Mutating a nanobody against a ModE family regulator

The starting design is a 125-residue nanobody that rests its CDR2 and CDR3 loops against a putative ModE family transcriptional regulator from Bacteroidia. Every verdict on binding here, like every structure, comes from prediction rather than measurement.

Target sequence: MKNPSFNMAAELSFYREGEIFLSNLQIRLMKQVILDGSIHAAAKNLKMSYQHAWHLLDKVNRLSPLPVVIRQKGGRDGGGCVVSNYGLKLIRTFEAKEIALKEFLANNKADFDTCFF

Starting nanobody: QVQLVESGGGLVQTGGSLRLSCAASGRTLSLYAMGWFRQAPGKEREFVSSIRRIGGGTFYANSVKGRFTISRDNAKNTVYLQMNSLKAEDTAVYYCAALKSGFGDTDVLEDFDYWGQGTQVTVSS

Predicted structure:
Amino acid sequence: MKNPSFNMAAELSFYREGEIFLSNLQIRLMKQVILDGSIHAAAKNLKMSYQHAWHLLDKVNRLSPLPVVIRQKGGRDGGGCVVSNYGLKLIRTFEAKEIALKEFLANNKADFDTCFF
Amino acid sequence: QVQLVESGGGLVQTGGSLRLSCAASGRTLSLYAMGWFRQAPGKEREFVSSIRRIGGGTFYANSVKGRFTISRDNAKNTVYLQMNSLKAEDTAVYYCAALKSGFGDTDVLEDFDYWGQGTQVTVSS
Repeated sequence: MKNPSFNMAAELSFYREGEIFLSNLQIRLMKQVILDGSIHAAAKNLKMSYQHAWHLLDKVNRLSPLPVVIRQKGGRDGGGCVVSNYGLKLIRTFEAKEIALKEFLANNKADFDTCFF
Repeated sequence: QVQLVESGGGLVQTGGSLRLSCAASGRTLSLYAMGWFRQAPGKEREFVSSIRRIGGGTFYANSVKGRFTISRDNAKNTVYLQMNSLKAEDTAVYYCAALKSGFGDTDVLEDFDYWGQGTQVTVSS
């Protein structure tokens, strides 16, 4: 009879000045803004408050060398927003690093049932 | 919160140069995008130049592009405006301003949160 295997898990975050710049949460929010065209709609679809979503994106913009999420005048809701070309690059880079991390986790396991000292 | 004090203004002849400084206290300038605005007598305050919080991105009004250079030194908590090839139309009170929000437009006066008291620049022939 085999013991249940141990599973290794990790989450990717990038920090700048001691603050989270990007994590899965920011990436999901940015992708939802791409789909919905507004922070209000994106926040609703992710079941978070508008104020929380706004704060997350405000911080991404403040920590970024280039604008990431840009307000658009005259959007569908009269105050929509878009993810910039730089923002699209951030999403792609983050997701590539997530894939590399998941491959590492899948290929590198620890067996603590047989580990001594 | 942050207090901004401009210096380096004065009287200079056409074609001359000045460097304005804006010293911050109470908070570190590394928290803000920074801007320079100016107001000539009887006119509205207008955008001159701005610099992003991070990444060194700079913006200039068309009337000053190529002649003025904005820079920041976060270690000295100071932002600078190097003004070269000065013209009579550059005569104004120059104001330093700080913008906290990541969504604010750095060339829109209403988006700036904190202002200095200004320094006079006078360009004579």

Residues are numbered sequentially along each chain, not by an antibody scheme. In CDR2, Arg52 hydrogen-bonds to the backbone of target Asn61 and lies against target Leu66 and Pro67. Arg53 forms a salt bridge with target Glu17 and a hydrogen bond to the backbone of target Arg62, while Ile54 leans on target Arg16 and Leu63.

In CDR3, Ser101 hydrogen-bonds to target Asp58, and the Gly102 backbone bonds to target Asp58 and Asn61. Phe103 nestles among target Ile39, Trp54, Leu57, Asp58, Val69 and Arg71, and Asp111 pairs with that same arginine.

What does Gly55Tyr + Gly102Tyr + Phe103Val do to this nanobody? It is predicted to impair binding severely, leaving no reliable pose. Valine offers much less surface than the Phe103 ring, and tyrosine adds bulk where Gly102 hugs a target helix. Either could be responsible, as could the tyrosine at 55, where glycine only grazes target Pro65.

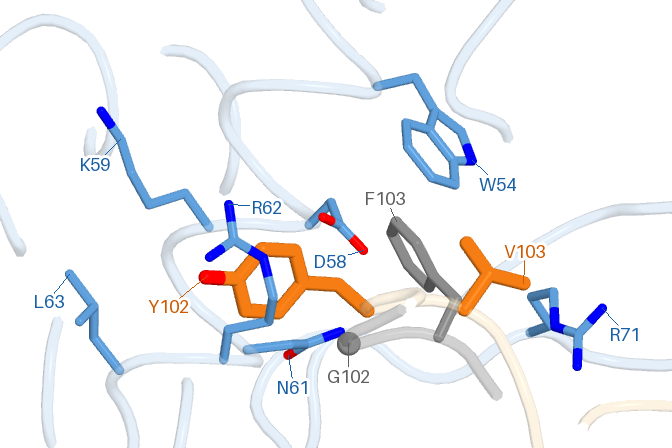
Phe103Val + Gly102Tyr overlaid on the earlier pose near target Trp54, Asp58 and Asn61, with old side chains gray, new ones orange and target residues blue. Throughout, dashed lines are the polar contacts of just the one model drawn; the description keeps to bonds found in a majority of the models.

How does Arg52Leu + Gly55Arg + Gly102Ile fare? This variant is also predicted to impair binding greatly, and its placement is uncertain. Leucine cannot supply the side-chain hydrogen bond of Arg52, and a branched isoleucine at 102 may crowd target Asp58 and Asn61, but the effects cannot be separated.

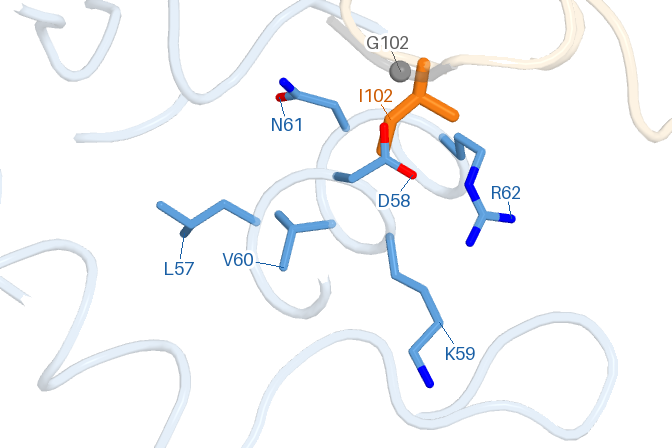
Gly102Ile overlaid on the earlier pose, beside target Asp58 and Asn61.

What about a single charge reversal in CDR2, Arg53Glu? A large impairment of binding is predicted, with no dependable pose. The mutation puts an acid where arginine pairs with target Glu17, so repulsion between like charges is a plausible cause.

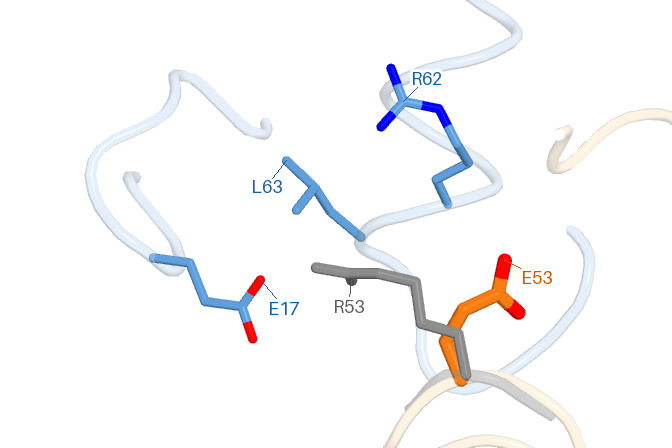
Arg53Glu overlaid on the earlier pose, with target Glu17, Arg62 and Leu63.

Does the neighboring position suit a hydrophobic residue, as in Arg52Ile? The mutation is predicted to impair binding sharply, and the complex cannot be modelled with confidence. Isoleucine might still touch target Leu66 and Pro67, but its side chain cannot donate a hydrogen bond to the target backbone, which suggests that arginine's polar tip matters.

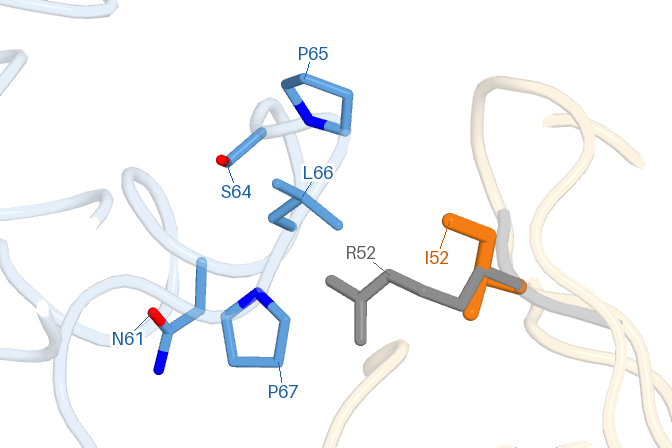
Arg52Ile overlaid on the earlier pose, near target Asn61, Leu66 and Pro67.

What happens with the conservative swap Arg53Lys? It is predicted to impair binding heavily, with no trustworthy pose. A positive charge facing target Glu17 is apparently not enough. Lysine's single amine may fit less well than arginine's broad, flat guanidinium group, though the contacts do not settle this.

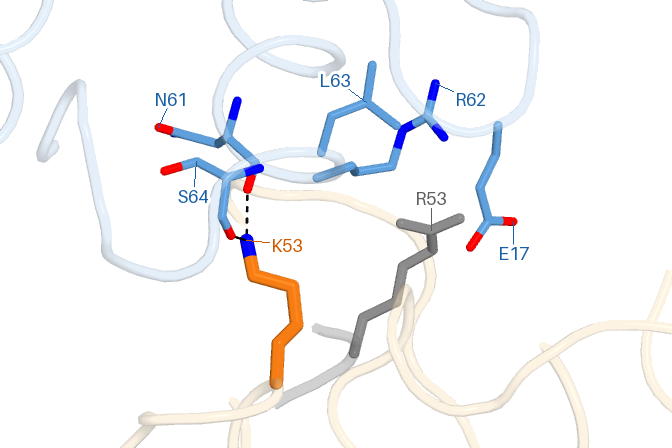
Arg53Lys with target Glu17, Arg62 and Leu63.

Suppose a side chain is removed altogether: how does Arg52Gly do? Binding is predicted to be greatly impaired, and no clear pose emerges. Glycine has nothing with which to reach target Asn61 or cover target Leu66 and Pro67, and it may also loosen CDR2.

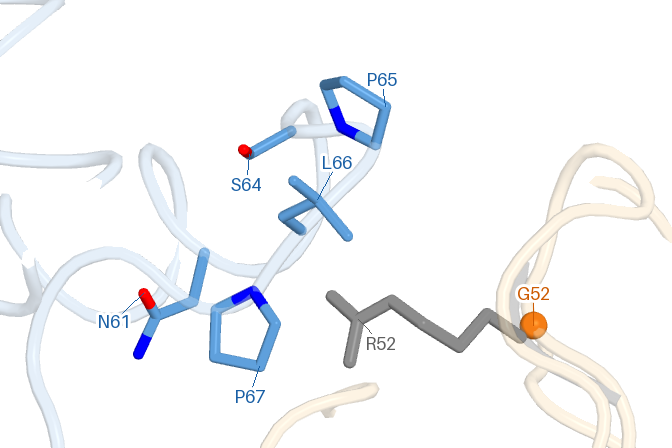
Arg52Gly overlaid on the earlier pose, near target Asn61, Leu66 and Pro67.

What comes of changing both loops with Arg52Phe + Arg53Asn + Ser101His? The combination is predicted to impair binding severely and has no settled pose. It replaces the side chains that bond to target Asn61, Glu17, Arg62 and Asp58, so a disrupted polar network is a likely cause, with no one mutation singled out.

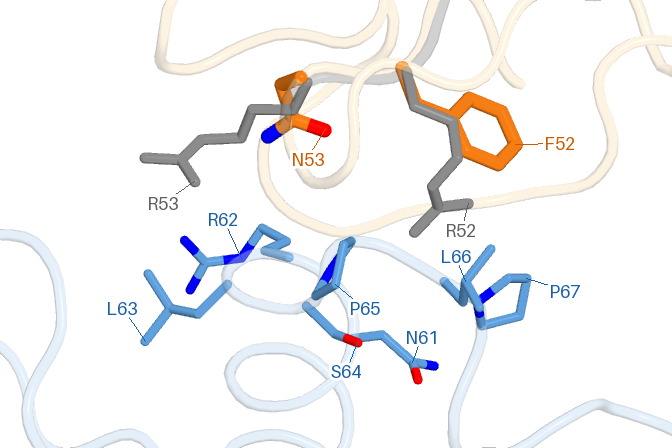
Arg52Phe + Arg53Asn overlaid on the earlier pose, along target Asn61 through Pro67.

How does CDR3 respond to Ser101Tyr + Phe103Trp + Asp105Gln? The prediction is strongly impaired binding and an uncertain placement. Two larger rings may overfill the space around target Trp54 and Asp58. Asp105 only brushes target Arg71, though losing its charge could contribute.

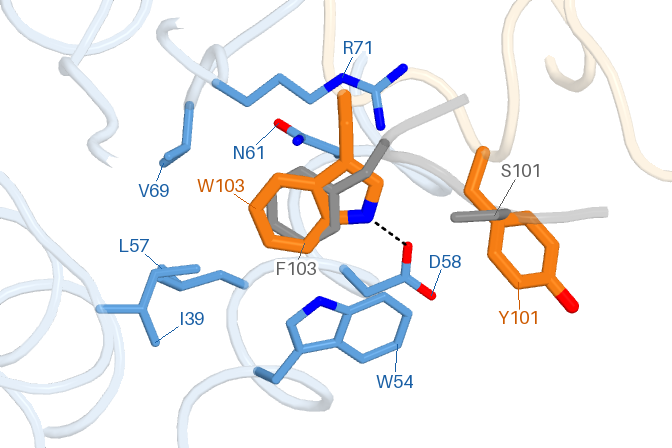
Phe103Trp + Ser101Tyr among target Ile39, Trp54, Asp58 and Arg71.

Where does Arg52Ser + Ile54Ser + Phe103Tyr lead? It too is predicted to impair binding by a wide margin, without a reliable pose. The short serines probably give up much of the CDR2 contact with target Arg16, Leu63, Leu66 and Pro67, while tyrosine brings a hydroxyl into a largely nonpolar pocket. Their shares are unknown.

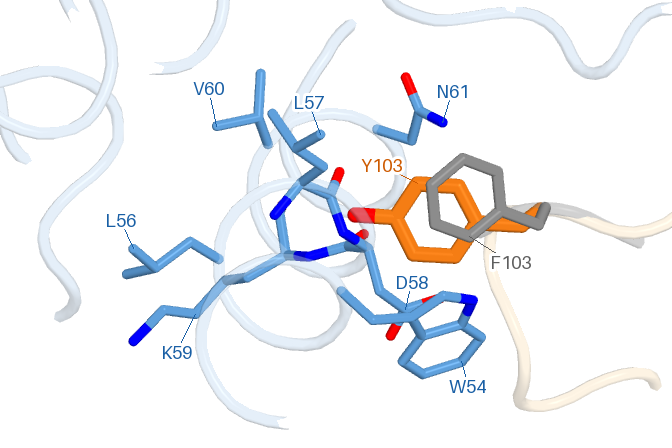
Phe103Tyr overlaid on the earlier pose, beside target Trp54, Leu57 and Asp58.

What is the effect of Gly57Arg + Asp105Glu? This pair is predicted to improve binding, and it replaces the start as the best design so far. Gly57 in CDR2 has no lasting contact, whereas Arg57 reaches target Leu66. In CDR3, Glu105 gives up the faint touch of Asp105 on target Arg71. The added packing is an appealing explanation, but the mutations arrive together, and both are carried forward.

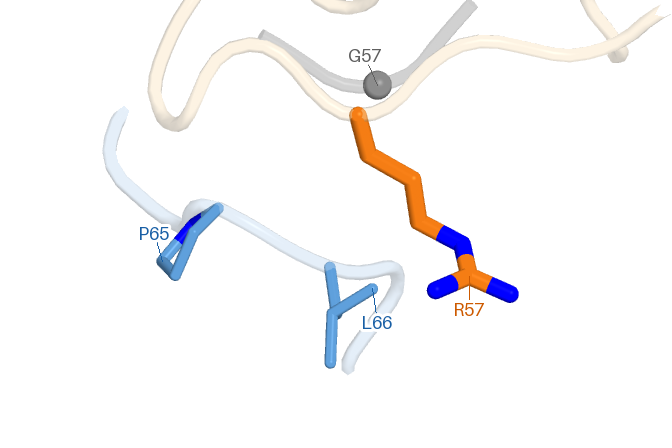
Gly57Arg beside target Pro65 and Leu66.

On this new background, what does Arg52Leu + Gly55Arg + Arg57Lys do? It is predicted to impair binding drastically, leaving the pose in doubt. Arg52 by now bonds to the backbone of target Asn61 and Pro65, which leucine's side chain cannot do. That fits the earlier results at 52, although the other two mutations may also disturb contact with target Pro65 and Leu66.

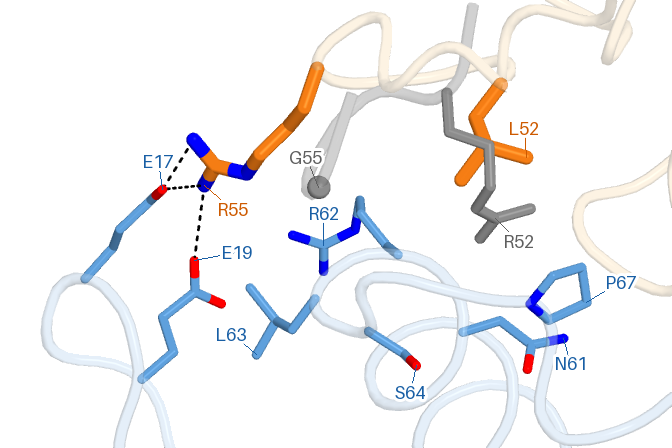
Arg52Leu + Gly55Arg with target Glu17, Asn61, Ser64 and Pro67.

What difference does one hydroxyl make when Phe103Tyr comes alone? It is predicted to impair binding greatly, and no convincing pose remains. The pocket lined by target Ile39, Trp54, Leu57 and Val69 presumably lacks either room for the hydroxyl or a partner to repay its loss of water.

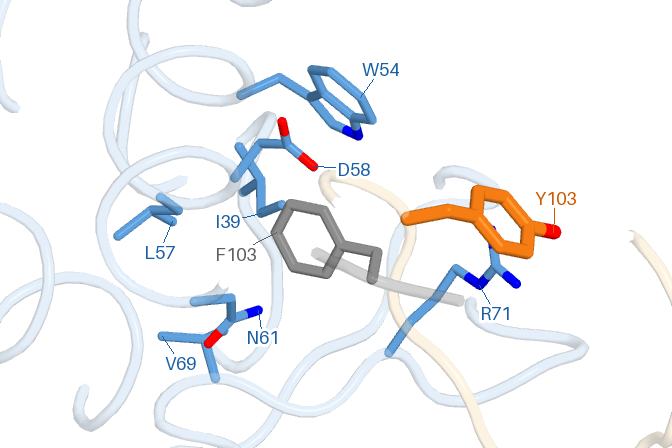
Phe103Tyr overlaid on the earlier pose, among target Ile39, Trp54, Leu57 and Val69.

How about lengthening a CDR3 acid with Asp111Glu? This is predicted to impair binding, though less drastically. Asp111 only skims target Arg71 in the best design so far, while Glu111 forms salt bridges with target Arg71 and Arg76 and rests against the latter. The contacts do not explain the result, a reminder that extra salt bridges need not help.

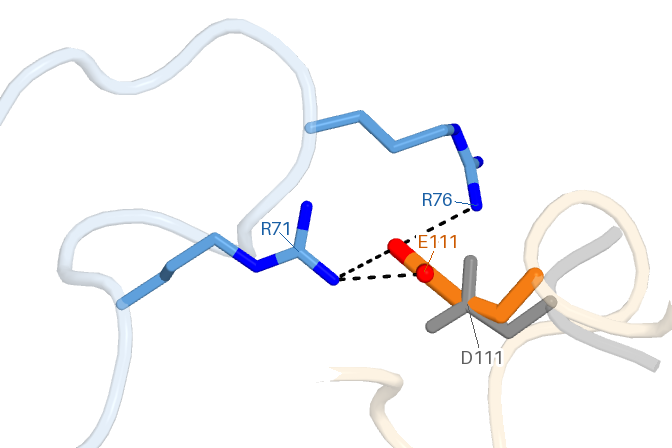
Asp111Glu with target Arg71 and Arg76.

What if an arginine moves from CDR2 to CDR1, through Ser30Arg + Arg57Gly? The variant is predicted to impair binding, and its pose is unreliable. Ser30 has no steady contact to lose, while Arg57 leans on target Leu66. Losing that packing may be the cost, but the new arginine could also be at fault.

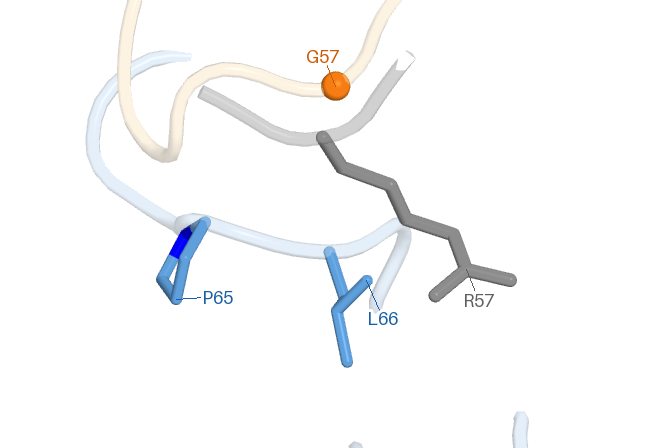
Arg57Gly beside target Pro65 and Leu66.

How does Arg53Met + Arg57Gly + Phe103Lys compare? Predicted binding is severely impaired, with no firm placement. Burying a charged lysine in the Phe103 pocket, near target Arg71, is probably costly. The variant also removes the arginines that meet target Glu17 and Leu66, so the cause is not isolated.

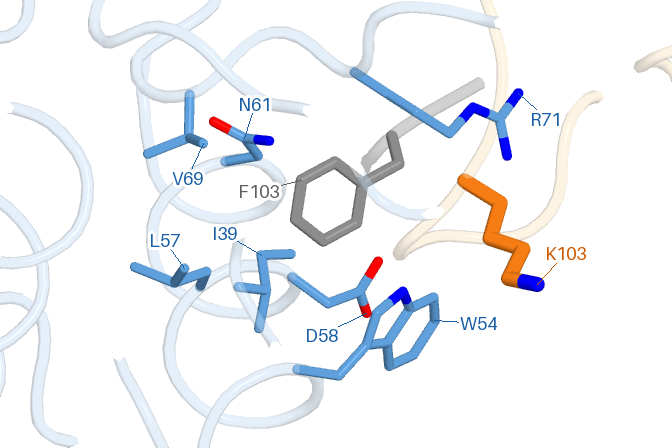
Phe103Lys overlaid on the earlier pose, among target Trp54, Leu57, Val69 and Arg71.

What does a branched hydrophobic residue do in Arg53Ile? It is predicted to improve binding and is kept in the best design so far. Ile53 makes no steady contact, so its links to target Glu17 and Arg62 vanish, but the interface shifts. Binder Tyr32 now lies against target Arg62. Binder Arg52 gains hydrogen bonds to the backbone of target Arg62 and Ser64, while releasing target Pro65, Leu66 and Pro67. The gain may come from this resettling, and the salt bridge at 53 appears dispensable on this background.

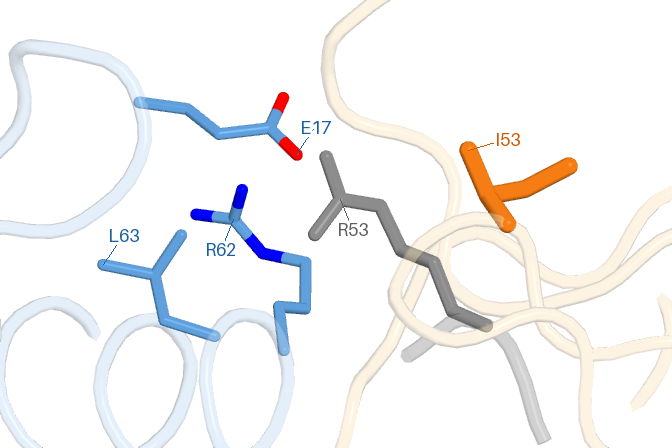
Arg53Ile with target Glu17, Arg62 and Leu63.

What follows from Leu29Ser + Ile53Arg + Thr106Val? Together they are predicted to improve binding greatly, and all three are kept. Arg53 regains its salt bridge with target Glu17. Ser29 in CDR1 lightly touches that glutamate, where leucine has no steady contact, and position 106 in CDR3 has none before or after. Binder Arg52 recovers its bond to target Pro65, binder Ile54 spreads onto target Ser64 and Pro65, and binder Ser101 slips off target Trp54. Because Ile53Arg alone would merely undo the previous gain, one or both companions probably help, perhaps by shaping the loops.

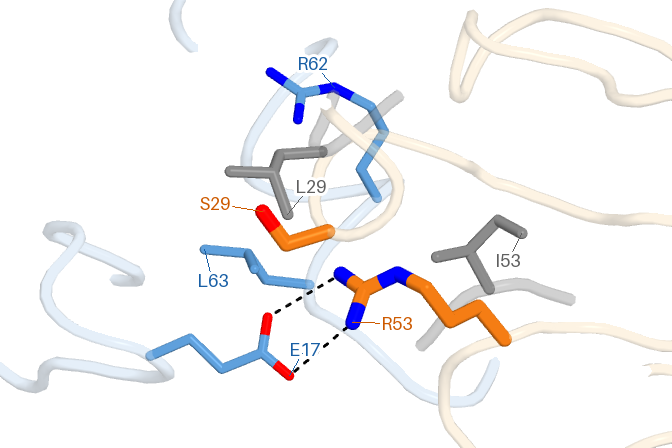
Ile53Arg + Leu29Ser with target Glu17, Arg62 and Leu63.

This variant is the best overall, with a confidently modelled interface and predicted binding far better than at the start. Its net mutations are Leu29Ser + Gly57Arg + Asp105Glu + Thr106Val.

Final nanobody: QVQLVESGGGLVQTGGSLRLSCAASGRTSSLYAMGWFRQAPGKEREFVSSIRRIGGRTFYANSVKGRFTISRDNAKNTVYLQMNSLKAEDTAVYYCAALKSGFGEVDVLEDFDYWGQGTQVTVSS

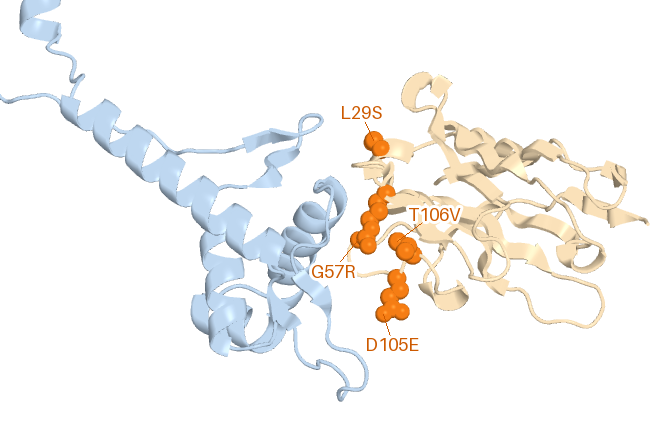
The whole final complex, with the target pale blue, the binder pale orange and side chains that differ from the start as orange spheres.

What does this target want from a binder? In CDR3, the predictions favor phenylalanine at 103, filling the pocket around target Ile39, Trp54, Leu57 and Val69. Beside it they favor keeping the small Ser101 and Gly102 bonded to the helix bearing target Asp58 and Asn61, although neither is mutated alone. In CDR2, they favor arginine at 52 to bond with the backbone of target Ser64 and Pro65, with hydrophobic Ile54 alongside. Position 53 suits arginine facing target Glu17, and isoleucine is workable too.

Around this core, binder Tyr32 covers target Asn61 and Arg62, and binder Glu105 ends up in a salt bridge with target Lys73. Arg57 is retained but is not among the final contacts. The predictions argue against replacing Arg52, putting glutamate or lysine at 53, adding a hydroxyl to Phe103 or lengthening Asp111. They favor preserving the core and exploring its edges, since every net mutation falls where the starting design has little or no contact.